# Reading a minibinder interface, mutation by mutation

A phenylalanine lies exposed on a strand of the target, the molybdopterin synthase sulfur carrier subunit from a Chloroflexota bacterium. Around it, aromatic, polar and charged side chains form the site for a helical minibinder of 75 residues.

Target sequence: MQITVRFFASLRQTTGISDCTLDVPDGTNLQQAVELLIARYPSLAAHQASWHFAVNQTYAEPDTLLKPGDIISIFPYMAGG

Starting binder: SSEEEEKEIERFADIIREKLEIAIKEGKLDPNDEKGLYKYGFKIINKAAEDGFNVDPLFEALERVIEKILEEKKQ

Predicted starting complex, target first:
Amino acid sequence: MQITVRFFASLRQTTGISDCTLDVPDGTNLQQAVELLIARYPSLAAHQASWHFAVNQTYAEPDTLLKPGDIISIFPYMAGG
Amino acid sequence: SSEEEEKEIERFADIIREKLEIAIKEGKLDPNDEKGLYKYGFKIINKAAEDGFNVDPLFEALERVIEKILEEKKQ
Repeated sequence: MQITVRFFASLRQTTGISDCTLDVPDGTNLQQAVELLIARYPSLAAHQASWHFAVNQTYAEPDTLLKPGDIISIFPYMAGG
Repeated sequence: SSEEEEKEIERFADIIREKLEIAIKEGKLDPNDEKGLYKYGFKIINKAAEDGFNVDPLFEALERVIEKILEEKKQ
């Protein structure tokens, strides 16, 4: 299945893009999709610990199951300074 | 990406900040709870999407507002 990923704030600079698509197995959850994303953009690994996610317009936890055409919006942790 | 898009984001940021500040004043939202700020902000965006607004500039605006709130409330 295909999903879209959108990067916000410093994550755009880390990846060099504002969005991408992933082709993931059916039944993939958000955490598994993030692991595939980090495999493509290894520089993301250093910053992943406290990211915030929306799946479409809803706040999502790592165990959220993804559906074809879902849009993941990723925001970096800010308050940790 | 255009100057007009930037003005649109700034306009939405003002509206979103006002809504978040009201929720903080009413005790519905803790300004030091970054996860809570995003959760509440995504509800605002979802409601705007139901009203026909484009969500892309709203996500950008929300991120900017949350960053400022956290920076200002950090003691």

All structures and outcomes here come from computation, and none from an experiment. Each trial mutates the baseline, meaning the best design so far, and is judged against it.

## Trial 1: I45L, V55I and E60D

Binder I45 grazes target Q57, binder V55 rests against that glutamine, and binder E60 forms a salt bridge with target R12. Do I45L, V55I and E60D sacrifice predicted binding strength?

Prediction: Yes, strength is sacrificed. I55 and D60 keep their partners, but L45 makes no lasting contact, and binder F59 leaves target A54. Conservative mutations may add up to a shifted fit, though none can be blamed alone.

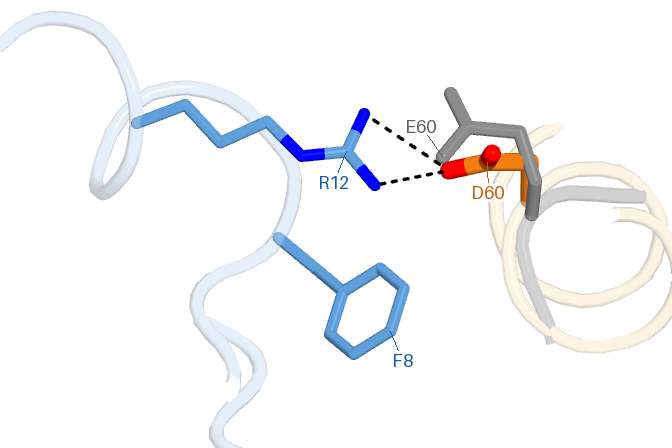
E60D beside target F8 and R12, with the old side chain gray, the new one orange and target residues blue. Throughout, dashed lines are the polar contacts of just the one model drawn; the text counts only contacts that most of the models share.

## Trial 2: F42S and I66V

Binder F42, on helix 2, lies against target A54, Y59 and F75, while binder I66 brushes target M78. Do F42S and I66V give better predicted affinity than the baseline has?

Prediction: No, far poorer affinity. The binder has no reliable placement on the target. Losing a large ring from a hydrophobic patch is the likelier cause, although I66V may contribute.

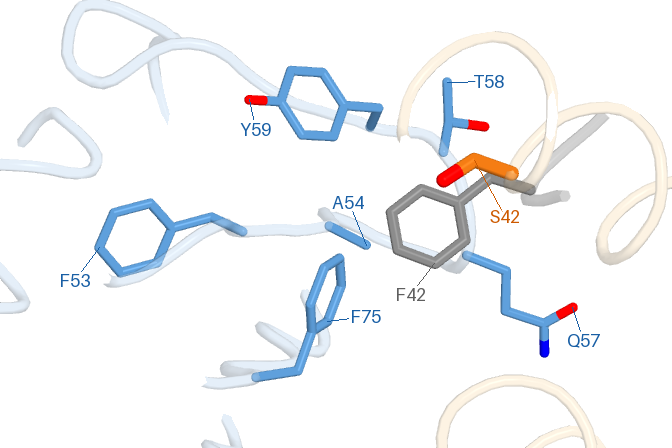
F42S with target residues including A54, Y59 and F75.

## Trial 3: V55K and E63N

On binder helix 3, V55 meets target Q57, and E63 lies along target A9, F75 and M78. Are V55K and E63N enhancing, neutral or detrimental to modelled affinity?

Prediction: Strongly detrimental. No convincing bound arrangement emerges. Lysine may be too long for its spot, or asparagine too short to cover the surface that glutamate does.

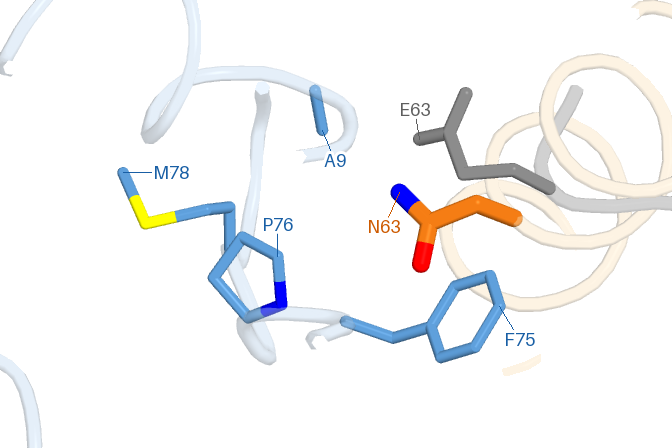
E63N with target A9, F75, P76 and M78.

## Trial 4: E67A

Further along helix 3, binder E67 leans on target M78. Does E67A cost predicted binding strength?

Prediction: No, strength is preserved. Alanine hardly reaches the methionine, suggesting that this contact adds little. The baseline keeps E67.

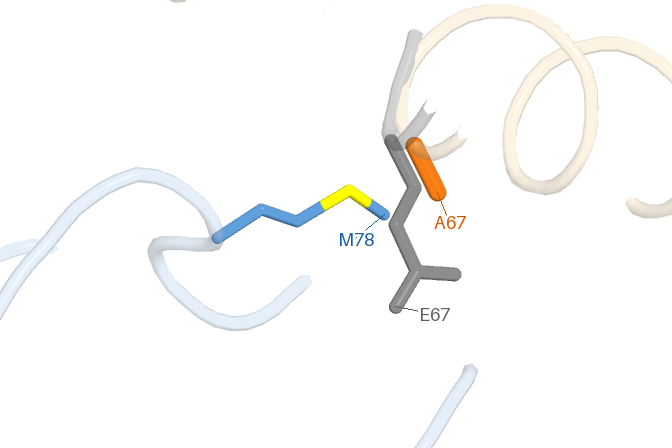
E67A beside target M78.

## Trial 5: V55T

V55T puts a hydroxyl in place of a methyl where the binder touches target Q57. Does it improve on the baseline's computed affinity?

Prediction: No, affinity is about equal, and V55 stays. Threonine only skims the glutamine, while binder Y38 gains contact with target M78. Its valine-like size and branching probably make it acceptable.

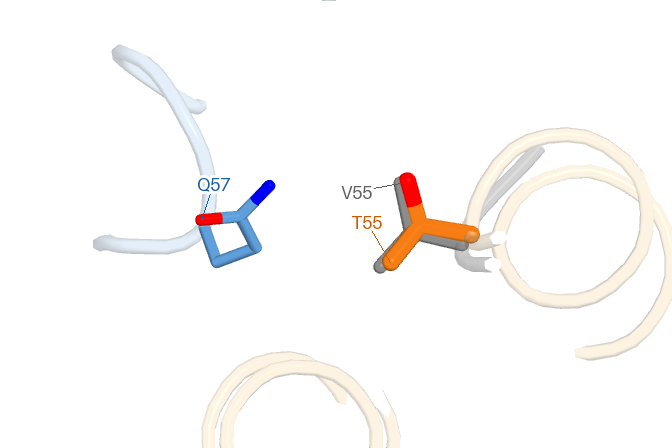
V55T beside target Q57.

## Trial 6: L70V

Binder L70, late in helix 3, just reaches target loop residues M78 and A79. How would you classify the effect of L70V on predicted affinity?

Prediction: Neutral, so the baseline is unchanged. Valine sits more snugly against both loop residues, a reminder that closer contact need not bring a gain.

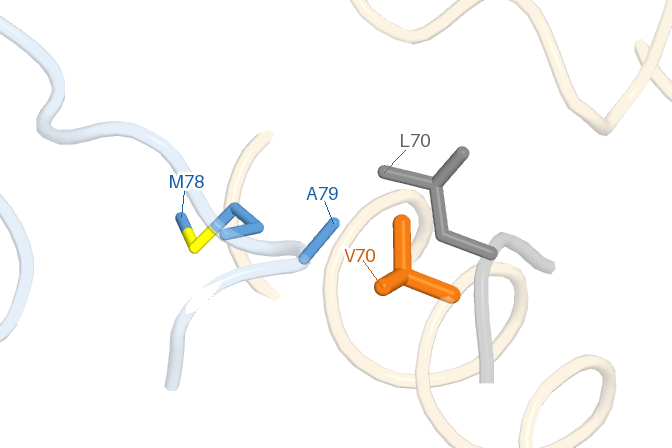
L70V with target M78 and A79.

## Trial 7: N46R, A49K and K74N

On binder helix 2, N46 touches target Q57 and A49 has no regular partner. Binder K74 grazes target A79 and G81. Do N46R, A49K and K74N sacrifice modelled binding strength?

Prediction: No, strength improves, and all three enter the baseline. R46 lies against target Q57 and hydrogen-bonds to its backbone, K49 also hydrogen-bonds to that glutamine, and N74 makes no lasting contact. The reach of these long donors plausibly explains the gain, but no mutation is tested alone.

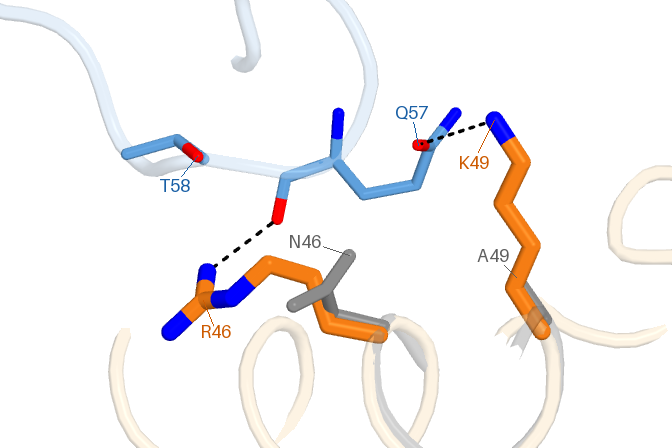
N46R and A49K with target Q57 and T58.

## Trial 8: I22K

Binder I22 sits on helix 1, without persistent target contact. Does I22K give better predicted affinity than the new baseline has?

Prediction: No, about equal affinity. Lysine also stays clear of the target, which fits the lack of effect, and it is not kept.

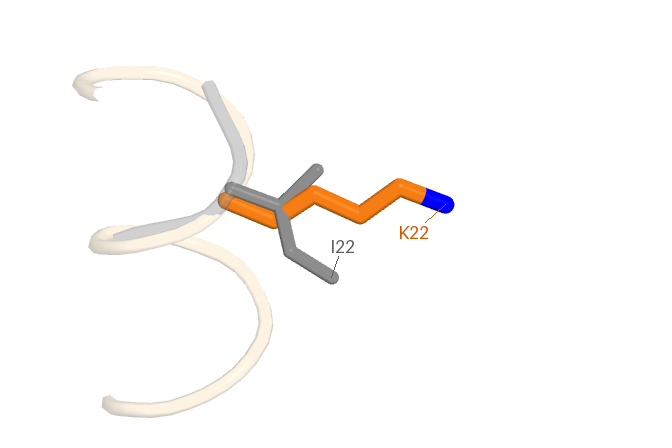
I22K, with no target residue near enough to draw.

## Trial 9: F59D, I66Q and L70K

Binder F59, on helix 3, nestles among target F8, A54, Q57 and F75. Binder I66 and L70 brush target M78, with L70 also near target A79. Are F59D, I66Q and L70K enhancing, neutral or detrimental to computed affinity?

Prediction: Severely detrimental. The complex cannot be placed with confidence. Burying a charge against aromatic rings is probably costly, though all three mutations remove hydrophobic side chains.

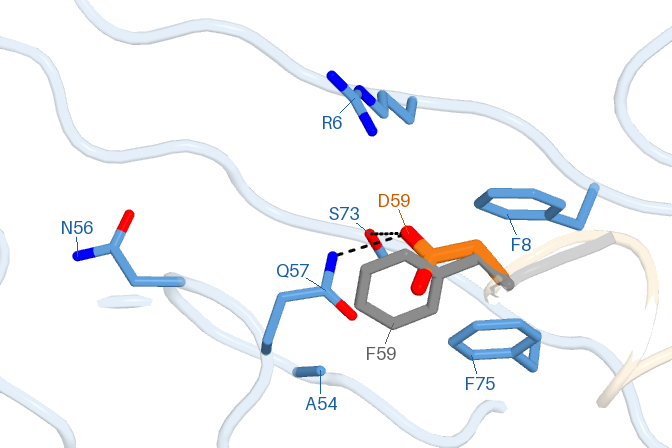
F59D with target residues including F8, A54, Q57 and F75.

## Trial 10: K35E, R46A and F59N

Binder K35 rests on target Y59 and forms a salt bridge with target E61. Binder R46 bonds to the backbone of target Q57, and binder F59 covers the patch around target F8 and F75. Do K35E, R46A and F59N give up predicted strength?

Prediction: Yes, a great deal. E35 faces the like charge of target E61, and A46 scarcely reaches target Q57. N59 still touches both phenylalanines and hydrogen-bonds to that glutamine. Binder E34 loses its backbone bonds to target M78 and A79. New contacts from binder I45, E60 and L70 evidently fail to compensate, and any of the mutations could share the blame.

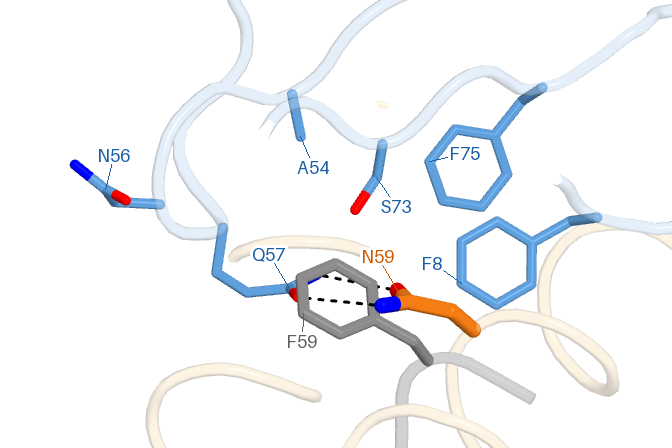
F59N with target residues including F8, Q57 and F75.

## Trial 11: F42P and F59I

Binder F42 and F59 converge on target A54 and F75 from different helices. Do F42P and F59I raise modelled affinity above the baseline's?

Prediction: No, affinity is much poorer. No dependable binding geometry is found. Proline removes a ring and may distort helix 2, so this result says little about isoleucine alone.

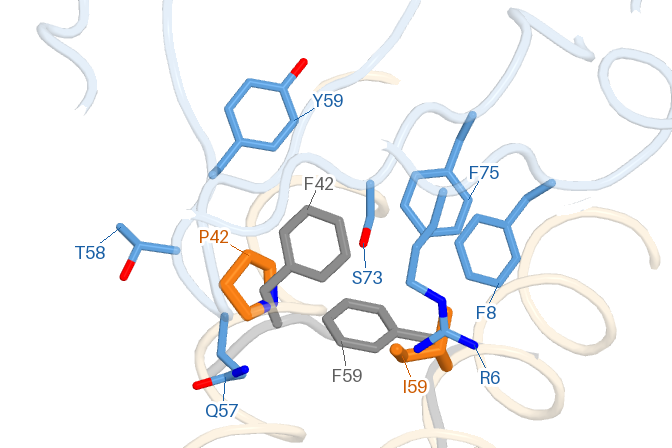
F59I and F42P laid onto the earlier design's pose, with target residues including F8, Y59 and F75.

## Trial 12: A48G and L70V

Binder A48, on helix 2, has no consistent target contact, and binder L70 lightly touches target M78 and A79. How would you classify the effect of A48G with L70V on predicted affinity?

Prediction: Enhancing, and both are carried forward. V70 settles against the same loop residues, while binder E63 gains contact with target F8 and a hydrogen bond to the backbone of target A9. L70V alone is neutral on the earlier baseline, so glycine or the combination may matter. G48 has no target partner, and the contacts leave its role unexplained.

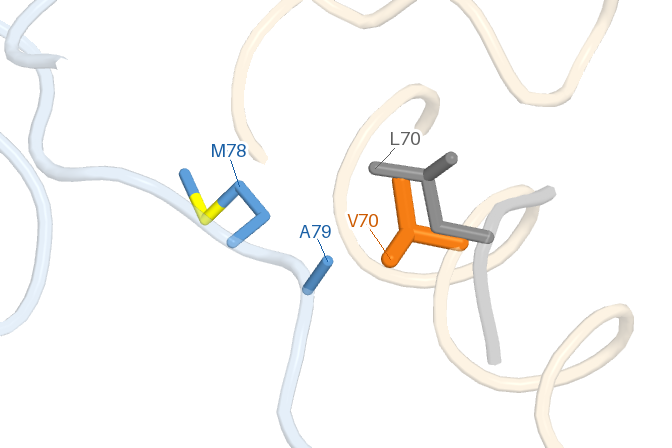
L70V beside target M78 and A79.

## Trial 13: K35E

K35E reverses the charge of the helix 2 lysine that lies on target Y59 and pairs with target E61. Does it sacrifice computed binding strength?

Prediction: Yes, heavily. E35 still touches the tyrosine, but the salt bridge gives way to neighbouring negative charges, the likely cause. This mutation could also account for much of the loss in trial 10.

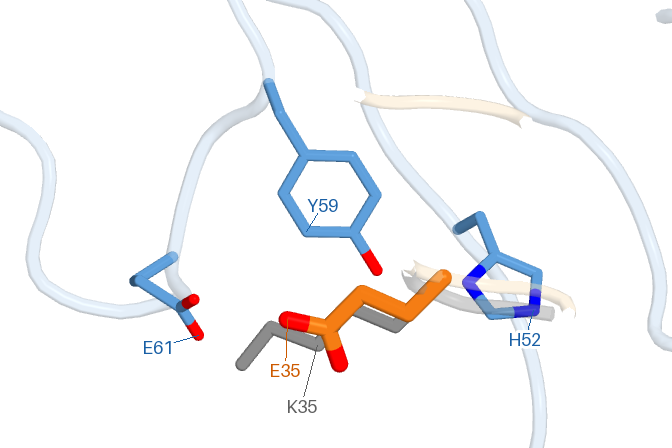
K35E with target H52, Y59 and E61.

## Trial 14: F59M

F59M puts a flexible, sulfur-containing chain in place of the binder ring that meets target F8, A54, Q57 and F75. Does it give better predicted affinity than the baseline has?

Prediction: Yes, better affinity, and M59 joins the baseline. It contacts target F8 and F75, while binder F42 now reaches target Q57 and binder E63 loses its bond to target A9. Methionine may adapt better to the target's rings while keeping the patch hydrophobic.

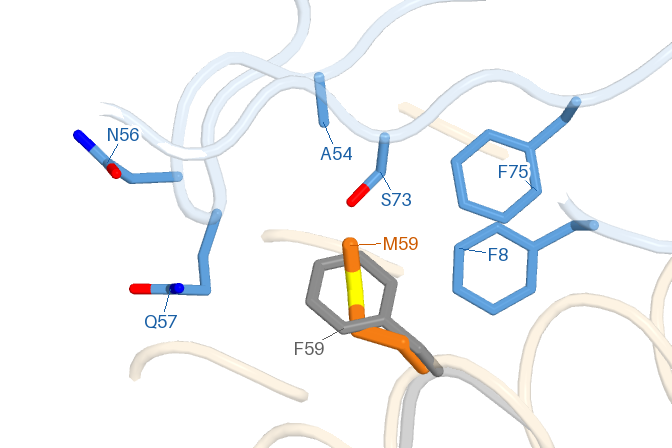
F59M with target residues including F8, A54, Q57 and F75.

## Trial 15: V55H

V55H brings an imidazole ring to the spot where the binder's valine meets target Q57. Is it enhancing, neutral or detrimental to modelled affinity?

Prediction: Strongly detrimental. Histidine holds no stable target contact. Since polar threonine is tolerated with only a light touch, size or shape seems a likelier problem than polarity.

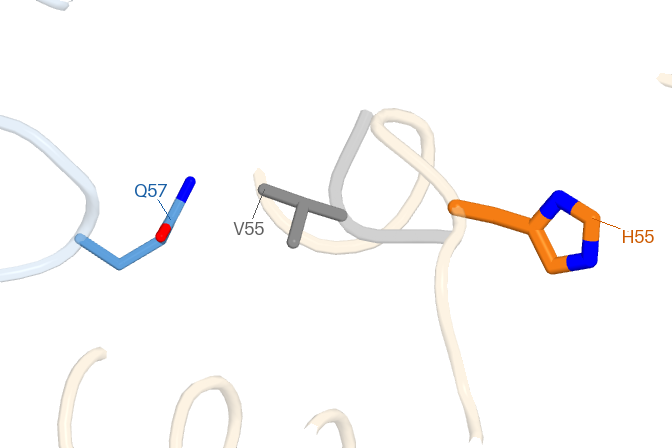
V55H beside target Q57.

## Trial 16: E34W, D56W and E63F

Binder E34 hydrogen-bonds to target H52 and the backbone of target M78 and A79. Binder D56 pairs with target R6, and binder E63 lies along target F8, A9, F75 and M78. Do E34W, D56W and E63F cost predicted strength?

Prediction: Yes, strength falls. W34 touches target H52, Y77 and M78, W56 meets target R6 and I71, and F63 meets target A9, F75, P76 and M78. Binder V70 slips off target M78. The aromatic contacts probably cannot repay the lost hydrogen bonds and salt bridge, though the individual effects are unresolved.

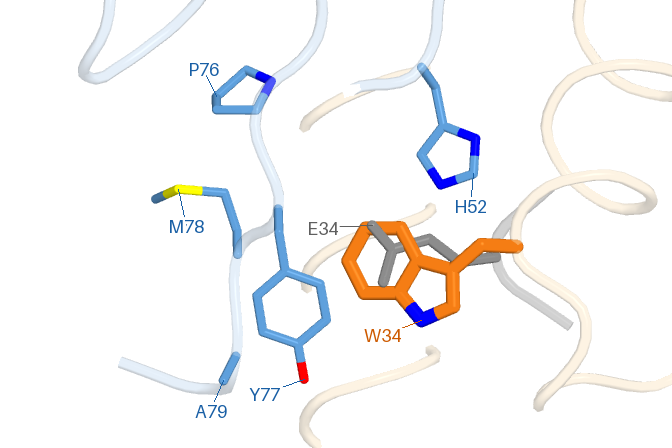
E34W with target H52, P76, Y77, M78 and A79.

## Trial 17: F12N

Binder F12, on helix 1, makes no sustained contact with the target. Does F12N improve on the baseline's computed affinity?

Prediction: No, about equal affinity, and F12 stays. Asparagine finds no target partner either, as expected away from the interface.

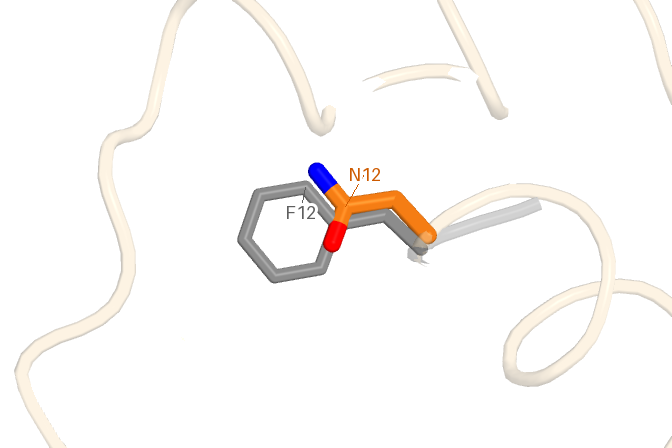
F12N, with no target residue close enough to show.

## What the predictions favor

The best design is the baseline set in trial 14, carrying N46R, A48G, A49K, F59M, L70V and K74N. It is predicted to bind far better than the starting binder, with a confidently modelled interface.

Final binder: SSEEEEKEIERFADIIREKLEIAIKEGKLDPNDEKGLYKYGFKIIRKGKEDGFNVDPLMEALERVIEKIVEEKNQ

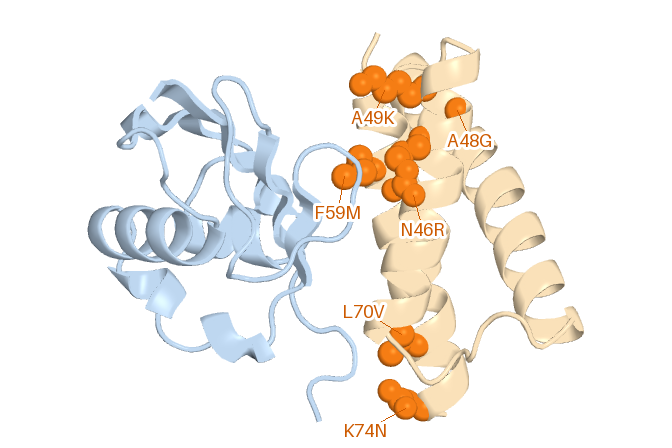
The final complex, with the target pale blue, the binder pale orange and side chains that differ from the start as orange spheres.

The predictions favor a hydrophobic centre, built from binder helices 2 and 3, over target F8, Y59 and F75. Binder Y38 and F42 supply rings, although Y38 is never varied, and methionine outperforms phenylalanine at position 59. Binder E63 and V70 extend the contact to target M78.

Around that centre, they favor complementary polar groups. The clearest case is a positive charge at binder position 35, opposite target E61. The best design also keeps acidic side chains at 34, 56 and 60 for target H52, R6 and R12 respectively, and long donors at 46 and 49 for target Q57. Binder position 55 suits a small branched residue, while 12, 22 and 67 tolerate the mutations tried.

The predictions argue directly against glutamate at binder position 35 and histidine at 55. Less certainly, because the mutations come in groups, they argue against serine or proline at 42, a charge at 59, and bulky aromatics in place of the binder's acidic interface residues.